Biochemist: This site on MazG, a nucleoside triphosphate pyrophosphohydrolase from Eubacteriales, is mostly helical and mixes carboxylates and lysines with leucines and aromatic rings. How does an antibody Fv cover the greasy parts without stranding the charges?

The target is MSPLSRSYKIQKRAAEVGFDWPDVEGAILKIKEELLEFTEEYDNNDADKMEAEFGDLLFALVNMARFLKINPDVALNRTINKFIDRFEYIENNSTKDLKHMTLTEMDELWEKSKFQ

The starting design is VH: QVQLVQSGAEVKKPGASVKVSCKASGYRSTPGLIHWVRQAPGQGLEWMGTILFILGDTNYAQKFQGRVSMTRDTSTSTVYMELSSLRYEDTAVYYCARFRLVKSGFYSPLSYGYLDYWGQGTLVTVSS VL: QSVLTQPASVSGSPGQSITISCTGTSSYDIGDDYISWYQQHPGKAPKLMIYEDSKRASGVSSRFSGSKSGNTASLTISGLQAEDEADYYCFSGAFGRDAVFGGGTKLTVL

In silico complex, binder last:
């Protein structure tokens, strides 16, 4: 079971005994709070705490997804597949070795890939 | 080490607007959650509002609602506070300060914090 | 008027200990808050002294201590020195809620 699905299920179990926000607004506010906490640890250059706060942020995103009835694994896979398809377009439509392309040149091909 | 550097002093007429900047600098520094605080001559500290730099979200004290606007520029790590319809009583030193969170439980309703770094202050004088 | 009440002034002689209080109201109870304290010398920006009720900020003398009991937070300065003469503010702020400063206390050293 993926970490995203595992978080979803444990949060649902906790919610059954009242350990939850009353609505999605609490979850949304918590995401903003976890972003702030991550930037605090980024400023401190503390790798272990950055990893912990990043985990907390992912957990908070799953919490919002649960309130909105979004499957977080399905949602993330959709984005992964989109990225793969558009990056393959860049690979197949570049006129030079990708290592010799600027980010701007690759971004232009990325934008073109949207019309395939 | 984080530093918050504010723009210079301003003299404005009643009815004008003023825009004060606050730039975070230093190695790997970000503004984070910035509080704006003012202090009229001989008076205490008065909280005006906040801006969460990474998202641009704001929260304003009721007293300033409708007259204050806080914005940010992500390319320069700078936040701004603009106060419009200036009055003589808006003469004050304006400070920006960075908020840090105290850790709390995941479902805690409030997450308290404190202001660890302060800008040097910007004097705004409103006179005719 | 702030919902956090501080005495307007306190005074002491060099070497003495003094305490500055910060009290909430019945409708603004600070018992579960984390209170921080700021020192401000004339013409200068405030400086963090105490956070989380009792933790000293980096570089702050051990002569400064903080505590909270019930609806009252306290800043205690022991071994009072001339350089301690300043204004002192308590603060309560939470993510997503309006913050508030106490009214401030002017400390005079004889």
């Amino acid at each position: 079971m993926s970490p995203l699905s595992r978080s979803y299920k444990i949060q649902k179990r906790a919610a059954e005994v009242g350990f939850d926000w009353p609505d999605v607004e609490g979850a949304i506010l918590k995401i903003k709070e976890e972003l702030l906490e991550f930037t605090e640890e980024y400023d401190n250059n503390d790798a272990d705490k950055m990893e912990a706060e990043f985990g907390d942020l992912l957990f908070a995103l799953v919490n919002m997804a649960r309130f909105l009835k979004i499957n977080p694994d399905v949602a993330l896979n959709r984005t992964i597949n989109k990225f793969i398809d558009r990056f393959e377009y860049i690979e197949n439509n570049s006129t030079k070795d990708l290592k010799h392309m600027t980010l701007t040149e690759m971004d232009e091909l990325w934008e073109k890939s949207k019309f395939q | 080490q984080v530093q918050l550097v504010q723009s210079g002093a301003e003299v404005k007429k009643p009815g004008a607007s003023v825009k004060v900047s606050c730039k975070a600098s230093g190695y790997r520094s970000t503004p984070g959650l910035i509080h704006w605080v003012r202090q009229a001559p001989g008076q205490g500290l008065e909280w005006m509002g906040t801006i969460l730099f990474i998202l641009g979200d704001t929260n304003y004290a009721q007293k300033f609602q409708g007259r204050v606007s806080m914005t940010r520029d992500t390319s320069t790590s700078t936040v701004y506070m603009e106060l419009s319809s200036l009055r003589y009583e808006d003469t004050a030193v304006y400070y920006c300060a960075r908020f840090r969170l105290v850790k709390s439980g995941f479902y805690s309703p409030l997450s308290y914090g404190y202001l660890d770094y302060w800008g040097q202050g910007t004097l705004v004088t409103v006179s005719s | 008027q702030s919902v956090l009440t501080q005495p307007a002034s306190v005074s002491g002689s060099p070497g003495q200990s003094i305490t500055i209080s910060c009290t909430g109201t019945s409708s603004y109870d600070i018992g579960d808050d984390y209170i921080s304290w700021y020192q401000q010398h004339p013409g200068k920006a405030p400086k963090l002294m105490i956070y989380e009720d009792s933790k000293r900020a980096s570089g702050v003398s051990s002569r400064f201590s903080g505590s909270k009991s019930g609806n009252t937070a306290s800043l205690t300065i022991s071994g009072l020195q001339a350089e301690d003469e300043a204004d002192y503010y308590c603060f309560s702020g939470a993510f997503g809620r309006d913050a508030v400063f106490g009214g401030g206390t002017k400390l005079t050293v004889l």

Structural biologist: Every structure and outcome here is computed, and none is measured. Numbering runs sequentially along each chain.

Biochemist: The first step is heavy-chain Y107M+S108V with light-chain F95D. The tyrosine touches target F19, D20, W21 and N63, the serine grazes W21, and the phenylalanine covers L29, K32, E33 and L36. Which way does predicted binding move?

Structural biologist: Sharply downward, with no reliable pose. Losing two aromatic contacts is a plausible cause.

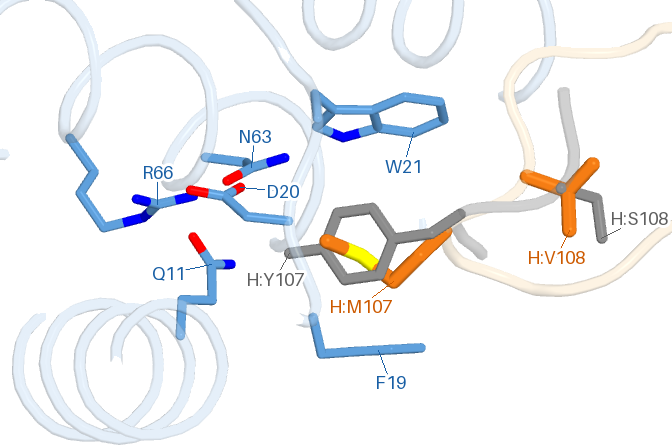
Heavy-chain Y107M+S108V near target F19, W21 and N63, with old side chains gray, new ones orange and target residues blue. Each close-up shows one of several predicted models, with close polar atoms joined by dashes; the text goes by what most predictions agree on, which may be fewer bonds.

Biochemist: In heavy-chain R28M+S111H, the arginine contacts target Y42 and N45, and the serine hydrogen-bonds to E33. Is binding predicted to strengthen?

Structural biologist: No, it appears weaker. Histidine keeps the bond to target E33, but methionine loses the one to N45, which may explain the drop.

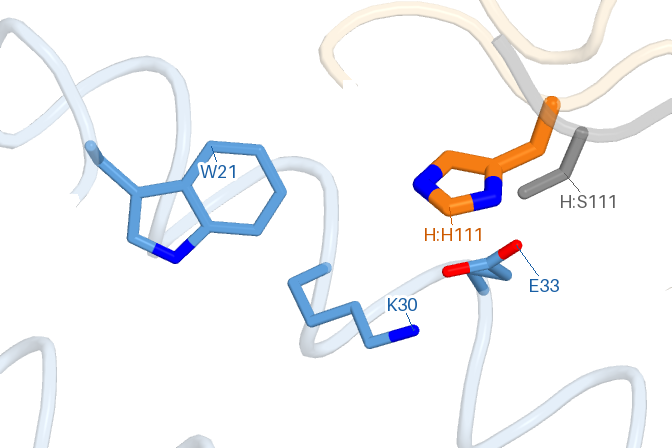
Heavy-chain S111H near target W21, K30 and E33.

Biochemist: Heavy-chain T30F+F106Y replaces a threonine hydrogen-bonded to target D43 and a ring against K30, F59 and A60. What happens to predicted affinity?

Structural biologist: It stays about level, so we keep the starting design. New packing on target T39 and W21 may offset lost contacts, including threonine's side-chain hydrogen bond.

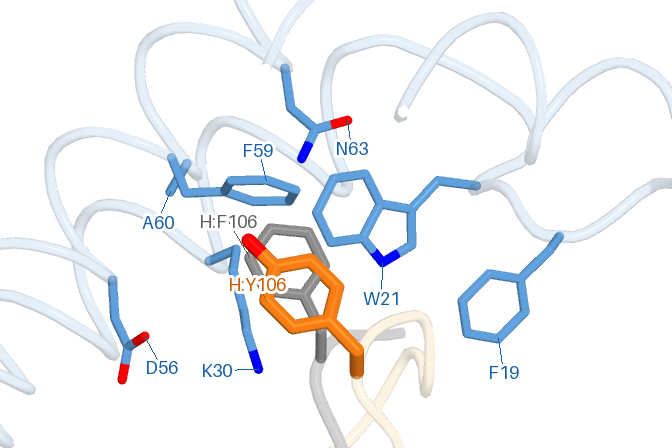
Heavy-chain F106Y near target W21, K30 and F59.

Biochemist: Take heavy-chain L33F+D57F+S104A with light-chain F95S. Leucine touches target L36, aspartate pairs with K32, serine grazes K30 and E33, and phenylalanine covers the L29/L36 patch. Does this outperform the working design?

Structural biologist: No, it is predicted to underperform badly, with no dependable pose. Removing both a salt bridge and an aromatic cover probably hurts.

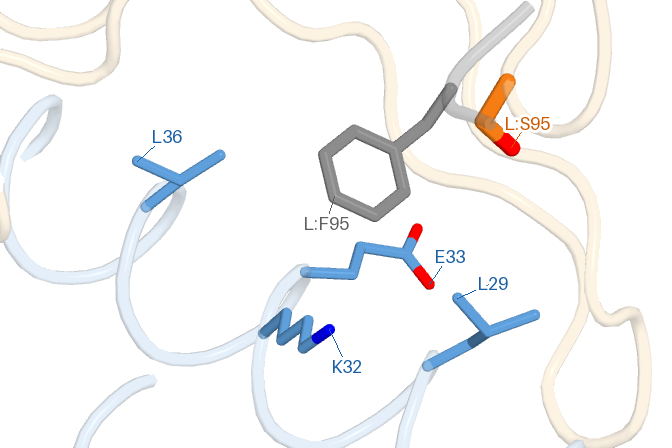
Light-chain F95S near target L29, K32, E33 and L36.

Biochemist: Heavy-chain L52A+L101F changes two leucines on target L36, the second also touching E33, E37 and E40. Is it a predicted improvement?

Structural biologist: No, roughly equal, and it is set aside. Both replacements still reach target L36, and the backbone bond to E40 survives, suggesting some latitude in size.

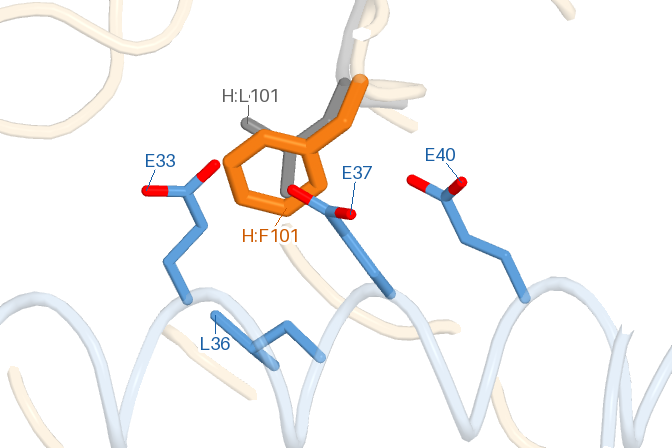
Heavy-chain L101F near target E33, L36, E37 and E40.

Biochemist: In heavy-chain I54T+L55V+F99W+S108I, the leucine rests on target K32 and L35, while the others only brush L35, T39, E40 and W21. Where would binding go?

Structural biologist: Far downward in the prediction, without a trustworthy pose. Shortening the two neighboring aliphatic side chains may cost packing, but no substitution is isolated.

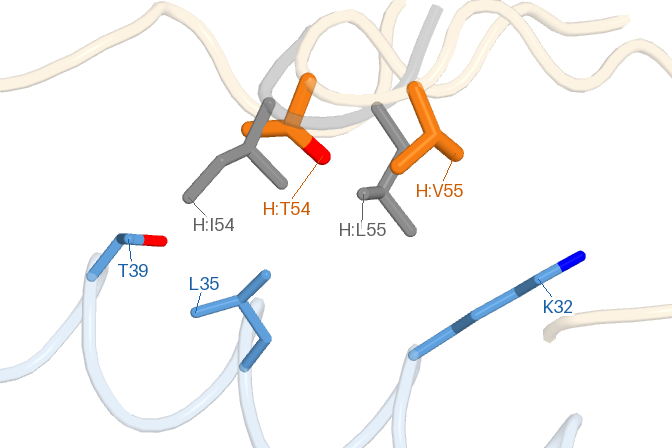
Heavy-chain I54T+L55V near target K32, L35 and T39.

Biochemist: Consider heavy-chain F99W+L101R+F106Y. The old residues respectively graze target E40, lie across E33, L36 and E37, and contact K30, F59 and A60. Is stronger binding predicted?

Structural biologist: Yes, and this becomes the working design. Tryptophan reaches target L36, tyrosine adds W21, and arginine forms salt bridges with E33, E34 and E37 despite nearby K30. Matching that acidic cluster plausibly helps, though the three substitutions share the result.

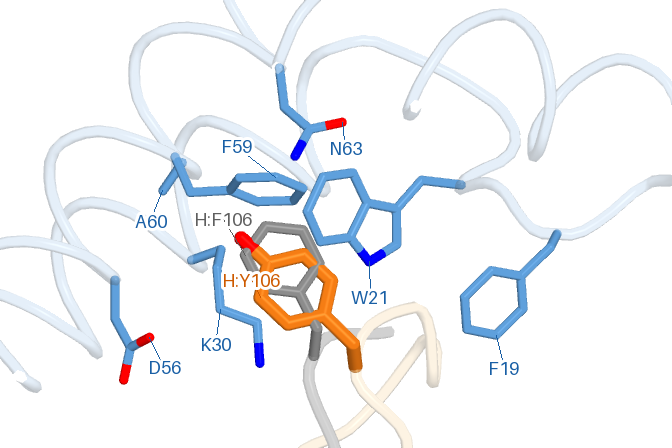
Heavy-chain F106Y near target W21, K30 and F59.

Biochemist: Heavy-chain I54F+Y106I+Y107H replaces an isoleucine on target T39 and tyrosines spanning F19, W21, F59 and N63. What does that do to modelled affinity?

Structural biologist: It lowers it greatly, and the pose is uncertain. The target's aromatic patch may be poorly covered by the smaller pair.

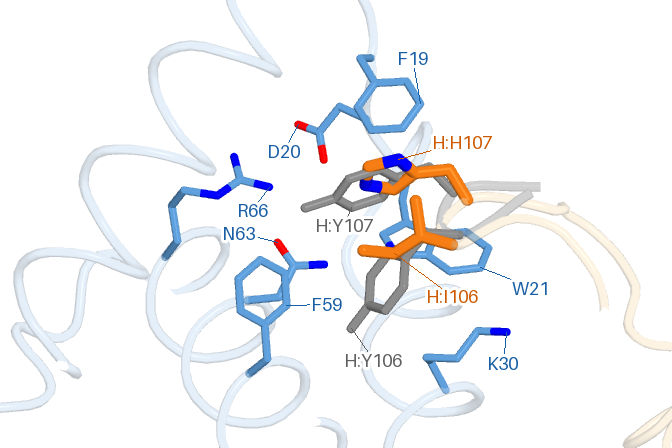
Heavy-chain Y106I+Y107H near target F19, W21, F59 and N63.

Biochemist: In heavy-chain T30K+I54M+R98L, threonine bonds to target D43, isoleucine touches T39, and arginine currently has no stable partner. Does this beat the working design?

Structural biologist: No, it is predicted to fall far short. Lysine hardly reaches target D43, while methionine contacts L35 and T39. Losing threonine's hydrogen bonds may contribute, but the contacts don't explain so large a drop.

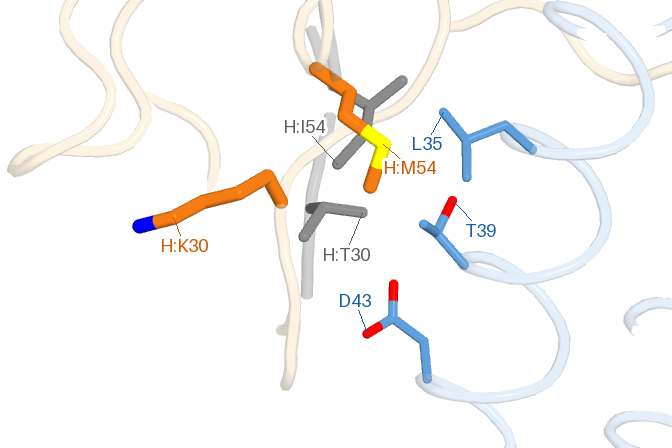
Heavy-chain T30K+I54M near target L35, T39 and D43.

Biochemist: Heavy-chain Y27N+T30F changes a tyrosine without lasting contacts and that same threonine on target D43. Is an improvement expected?

Structural biologist: Yes, and both carry forward. Phenylalanine lies against target T39, Y42 and D43, keeping the backbone bond, while heavy-chain R28 gains salt bridges to target E40 and D43. Both effects may help, but heavy-chain T30F was part of a neutral pair earlier, so it cannot take sole credit.

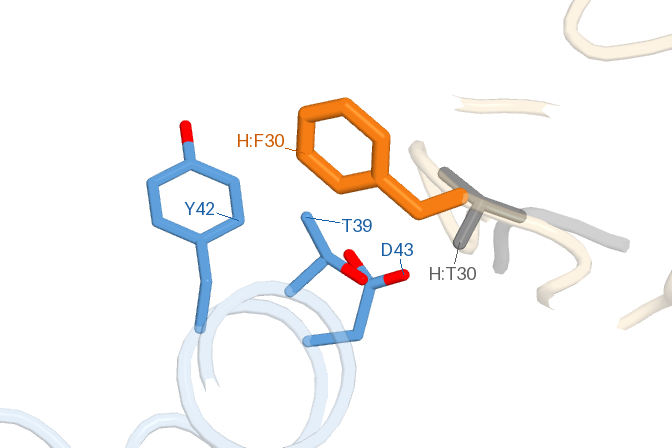
Heavy-chain T30F near target T39, Y42 and D43.

Biochemist: Suppose we add heavy-chain D57E+Y106W+L110K and light-chain A57P. Aspartate pairs with target K32, tyrosine touches W21, K30 and F59, and the others lack steady contacts. Which way does binding move?

Structural biologist: Upward, the prediction says, and all four are kept. Glutamate retains the salt bridge and packs against target K32, while tryptophan adds E34, D56 and A60. Broader packing is the likely reason, though lysine and proline, still without steady contacts, could act indirectly.

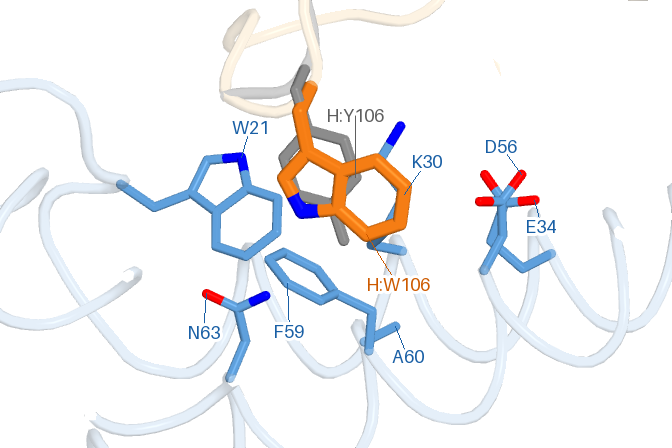
Heavy-chain Y106W near target W21, E34, D56 and F59.

Biochemist: Heavy-chain R98L+S111R comes with light-chain F95R. The original arginine now pairs with target E40, serine bonds to E33, and phenylalanine covers L29 and L36. Is binding predicted to tighten?

Structural biologist: No, it appears much weaker, with no settled pose. A lost salt bridge and a charge placed over leucines could both contribute.

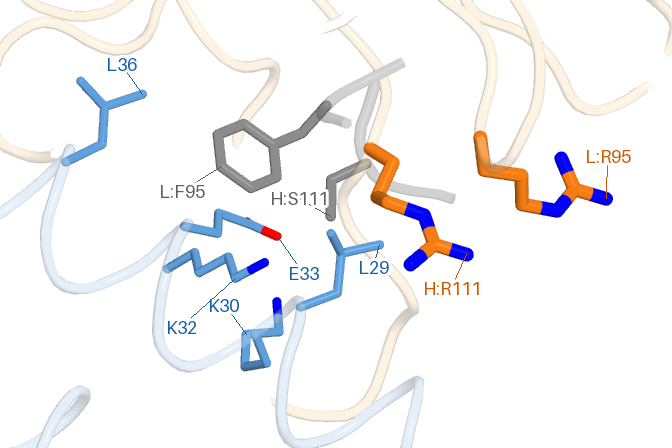
Light-chain F95R and heavy-chain S111R, overlaid on the earlier design's pose, near target L29, E33 and L36.

Biochemist: Take heavy-chain Y107F+S108R with light-chain G96R. Tyrosine hydrogen-bonds to target N63, serine skims W21, and glycine skims L29. What happens to computed affinity?

Structural biologist: It falls steeply. Phenylalanine lacks the hydroxyl for target N63, and the light-chain arginine touches L29 but approaches positively charged K32. Either could be costly. The other arginine only skims target W21.

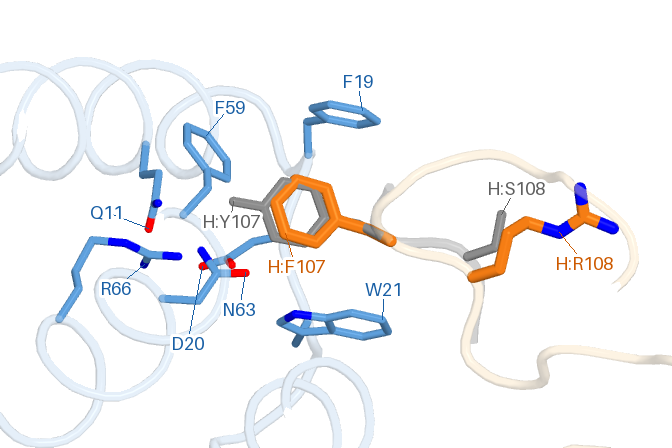
Heavy-chain Y107F+S108R near target F19, W21 and N63.

Biochemist: Heavy-chain Y107W with light-chain F95L alters that same tyrosine and the ring over target L29 and L36. Does it outperform the working design?

Structural biologist: No, predicted binding is far poorer. Tryptophan keeps the packing but loses the hydrogen bond to target N63, and leucine misses L36. Both losses may matter.

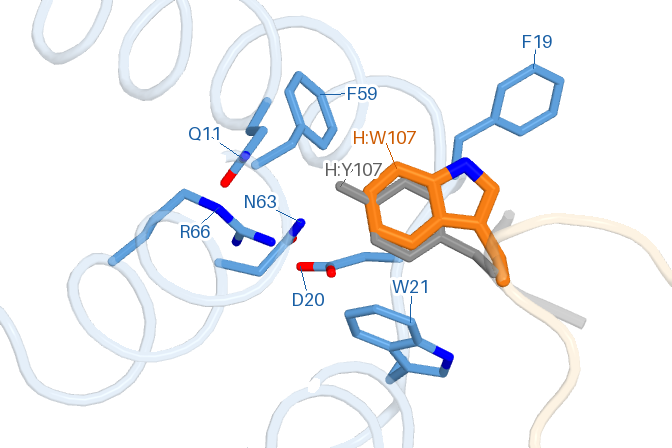
Heavy-chain Y107W near target F19, W21 and N63.

Biochemist: Now heavy-chain S29R+R100H+W106M with light-chain G96L. Serine's backbone bonds to target D43, arginine pairs with E40, tryptophan spans the W21/F59 patch, and glycine brushes L29. Is this a predicted advance?

Structural biologist: No, about equal, so the working design stands. Methionine contacts just target F19 and F59, histidine hydrogen-bonds to E40, and leucine makes little contact. The new arginine's packing on target Y42 and fresh hydrogen bonds from heavy-chain S104 may compensate.

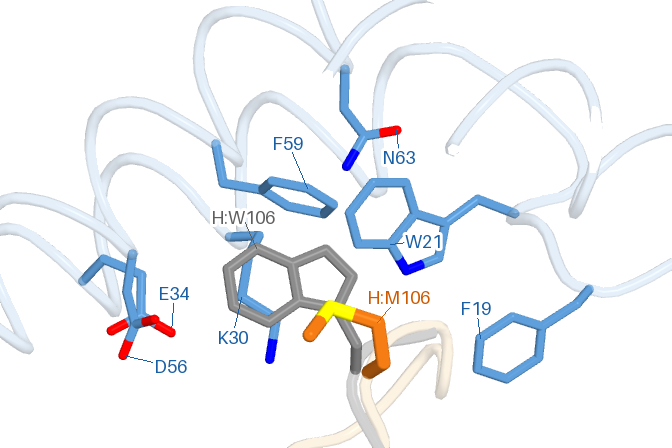
Heavy-chain W106M near target F19, W21 and F59.

Biochemist: In heavy-chain N27H+F30Q, asparagine grazes target D43 and phenylalanine covers T39, Y42 and D43. Where is binding expected to go?

Structural biologist: Downward. Histidine finds no steady partner, and glutamine holds only target D43, suggesting that the ring's wider packing is useful.

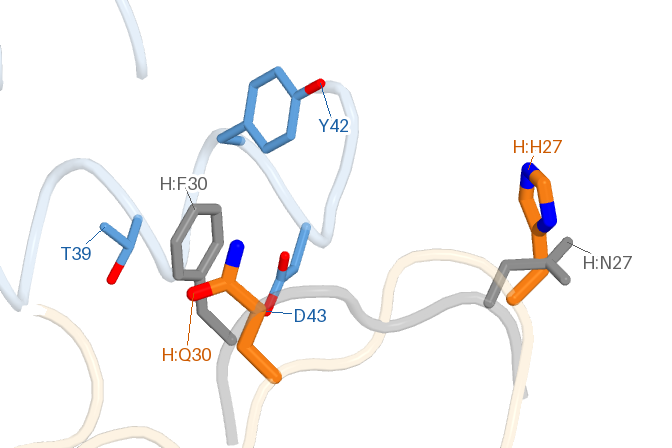
Heavy-chain N27H+F30Q near target T39, Y42 and D43.

Biochemist: Heavy-chain Y107W+S111N replaces hydrogen-bond partners of target N63 and E33. Is the variant predicted to bind more strongly?

Structural biologist: No, far more weakly. Asparagine preserves the bond to target E33, while tryptophan gains Q11 but again loses the bond to N63. That points toward the tyrosine hydroxyl without isolating it.

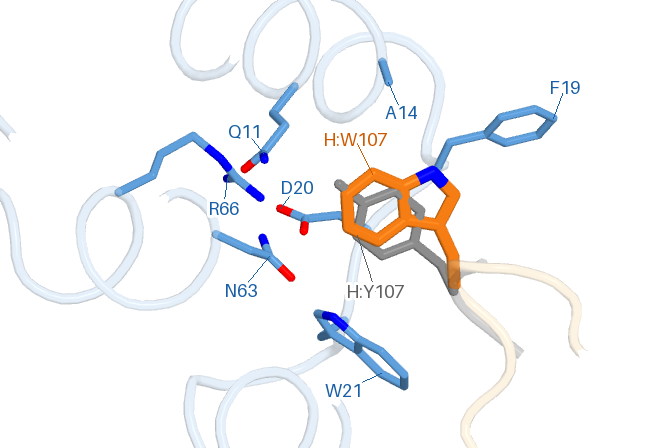
Heavy-chain Y107W near target Q11, W21 and N63.

Biochemist: Which design comes out best?

Structural biologist: The one with heavy-chain Y27N+T30F+D57E+F99W+L101R+F106W+L110K and light-chain A57P. It is predicted to bind far better than the start, with a confidently modelled interface.

Its sequence is VH: QVQLVQSGAEVKKPGASVKVSCKASGNRSFPGLIHWVRQAPGQGLEWMGTILFILGETNYAQKFQGRVSMTRDTSTSTVYMELSSLRYEDTAVYYCARWRRVKSGWYSPKSYGYLDYWGQGTLVTVSS VL: QSVLTQPASVSGSPGQSITISCTGTSSYDIGDDYISWYQQHPGKAPKLMIYEDSKRPSGVSSRFSGSKSGNTASLTISGLQAEDEADYYCFSGAFGRDAVFGGGTKLTVL

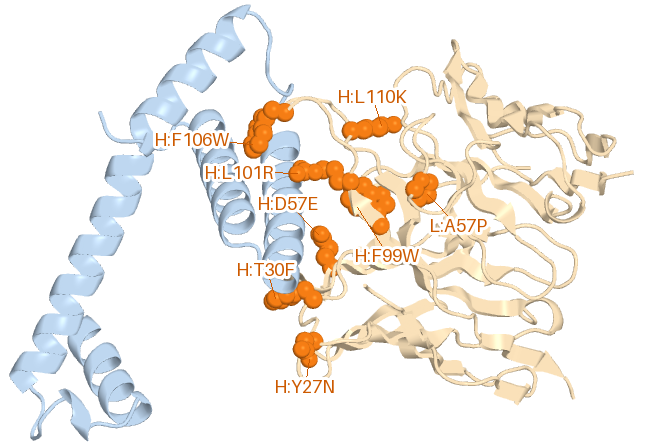
The final complex, with the target pale blue, the binder pale orange and side chains that differ from the start as orange spheres.

Biochemist: So what does this target want from a binder?

Structural biologist: The predictions favor matched charges beside broad hydrophobic packing. Heavy-chain R101 meets target E33, E34 and E37, heavy-chain R28, R98 and R100 meet target E40, and heavy-chain E57 answers target K32. Heavy-chain F30 covers target T39 and Y42, while heavy-chain W99 and light-chain F95 share target L36, with heavy-chain I54 and L55 on neighboring target L35. Heavy-chain W106 and Y107 occupy the patch around target W21. The first of those appears to tolerate methionine, whereas the second seems to need tyrosine's ring and its hydrogen bond to target N63.

They disfavor adding positive charge indiscriminately, particularly near target K32. Above all, avoid replacing heavy-chain Y107 or light-chain F95: every variant that does so is predicted to bind far worse, although each carries other substitutions too.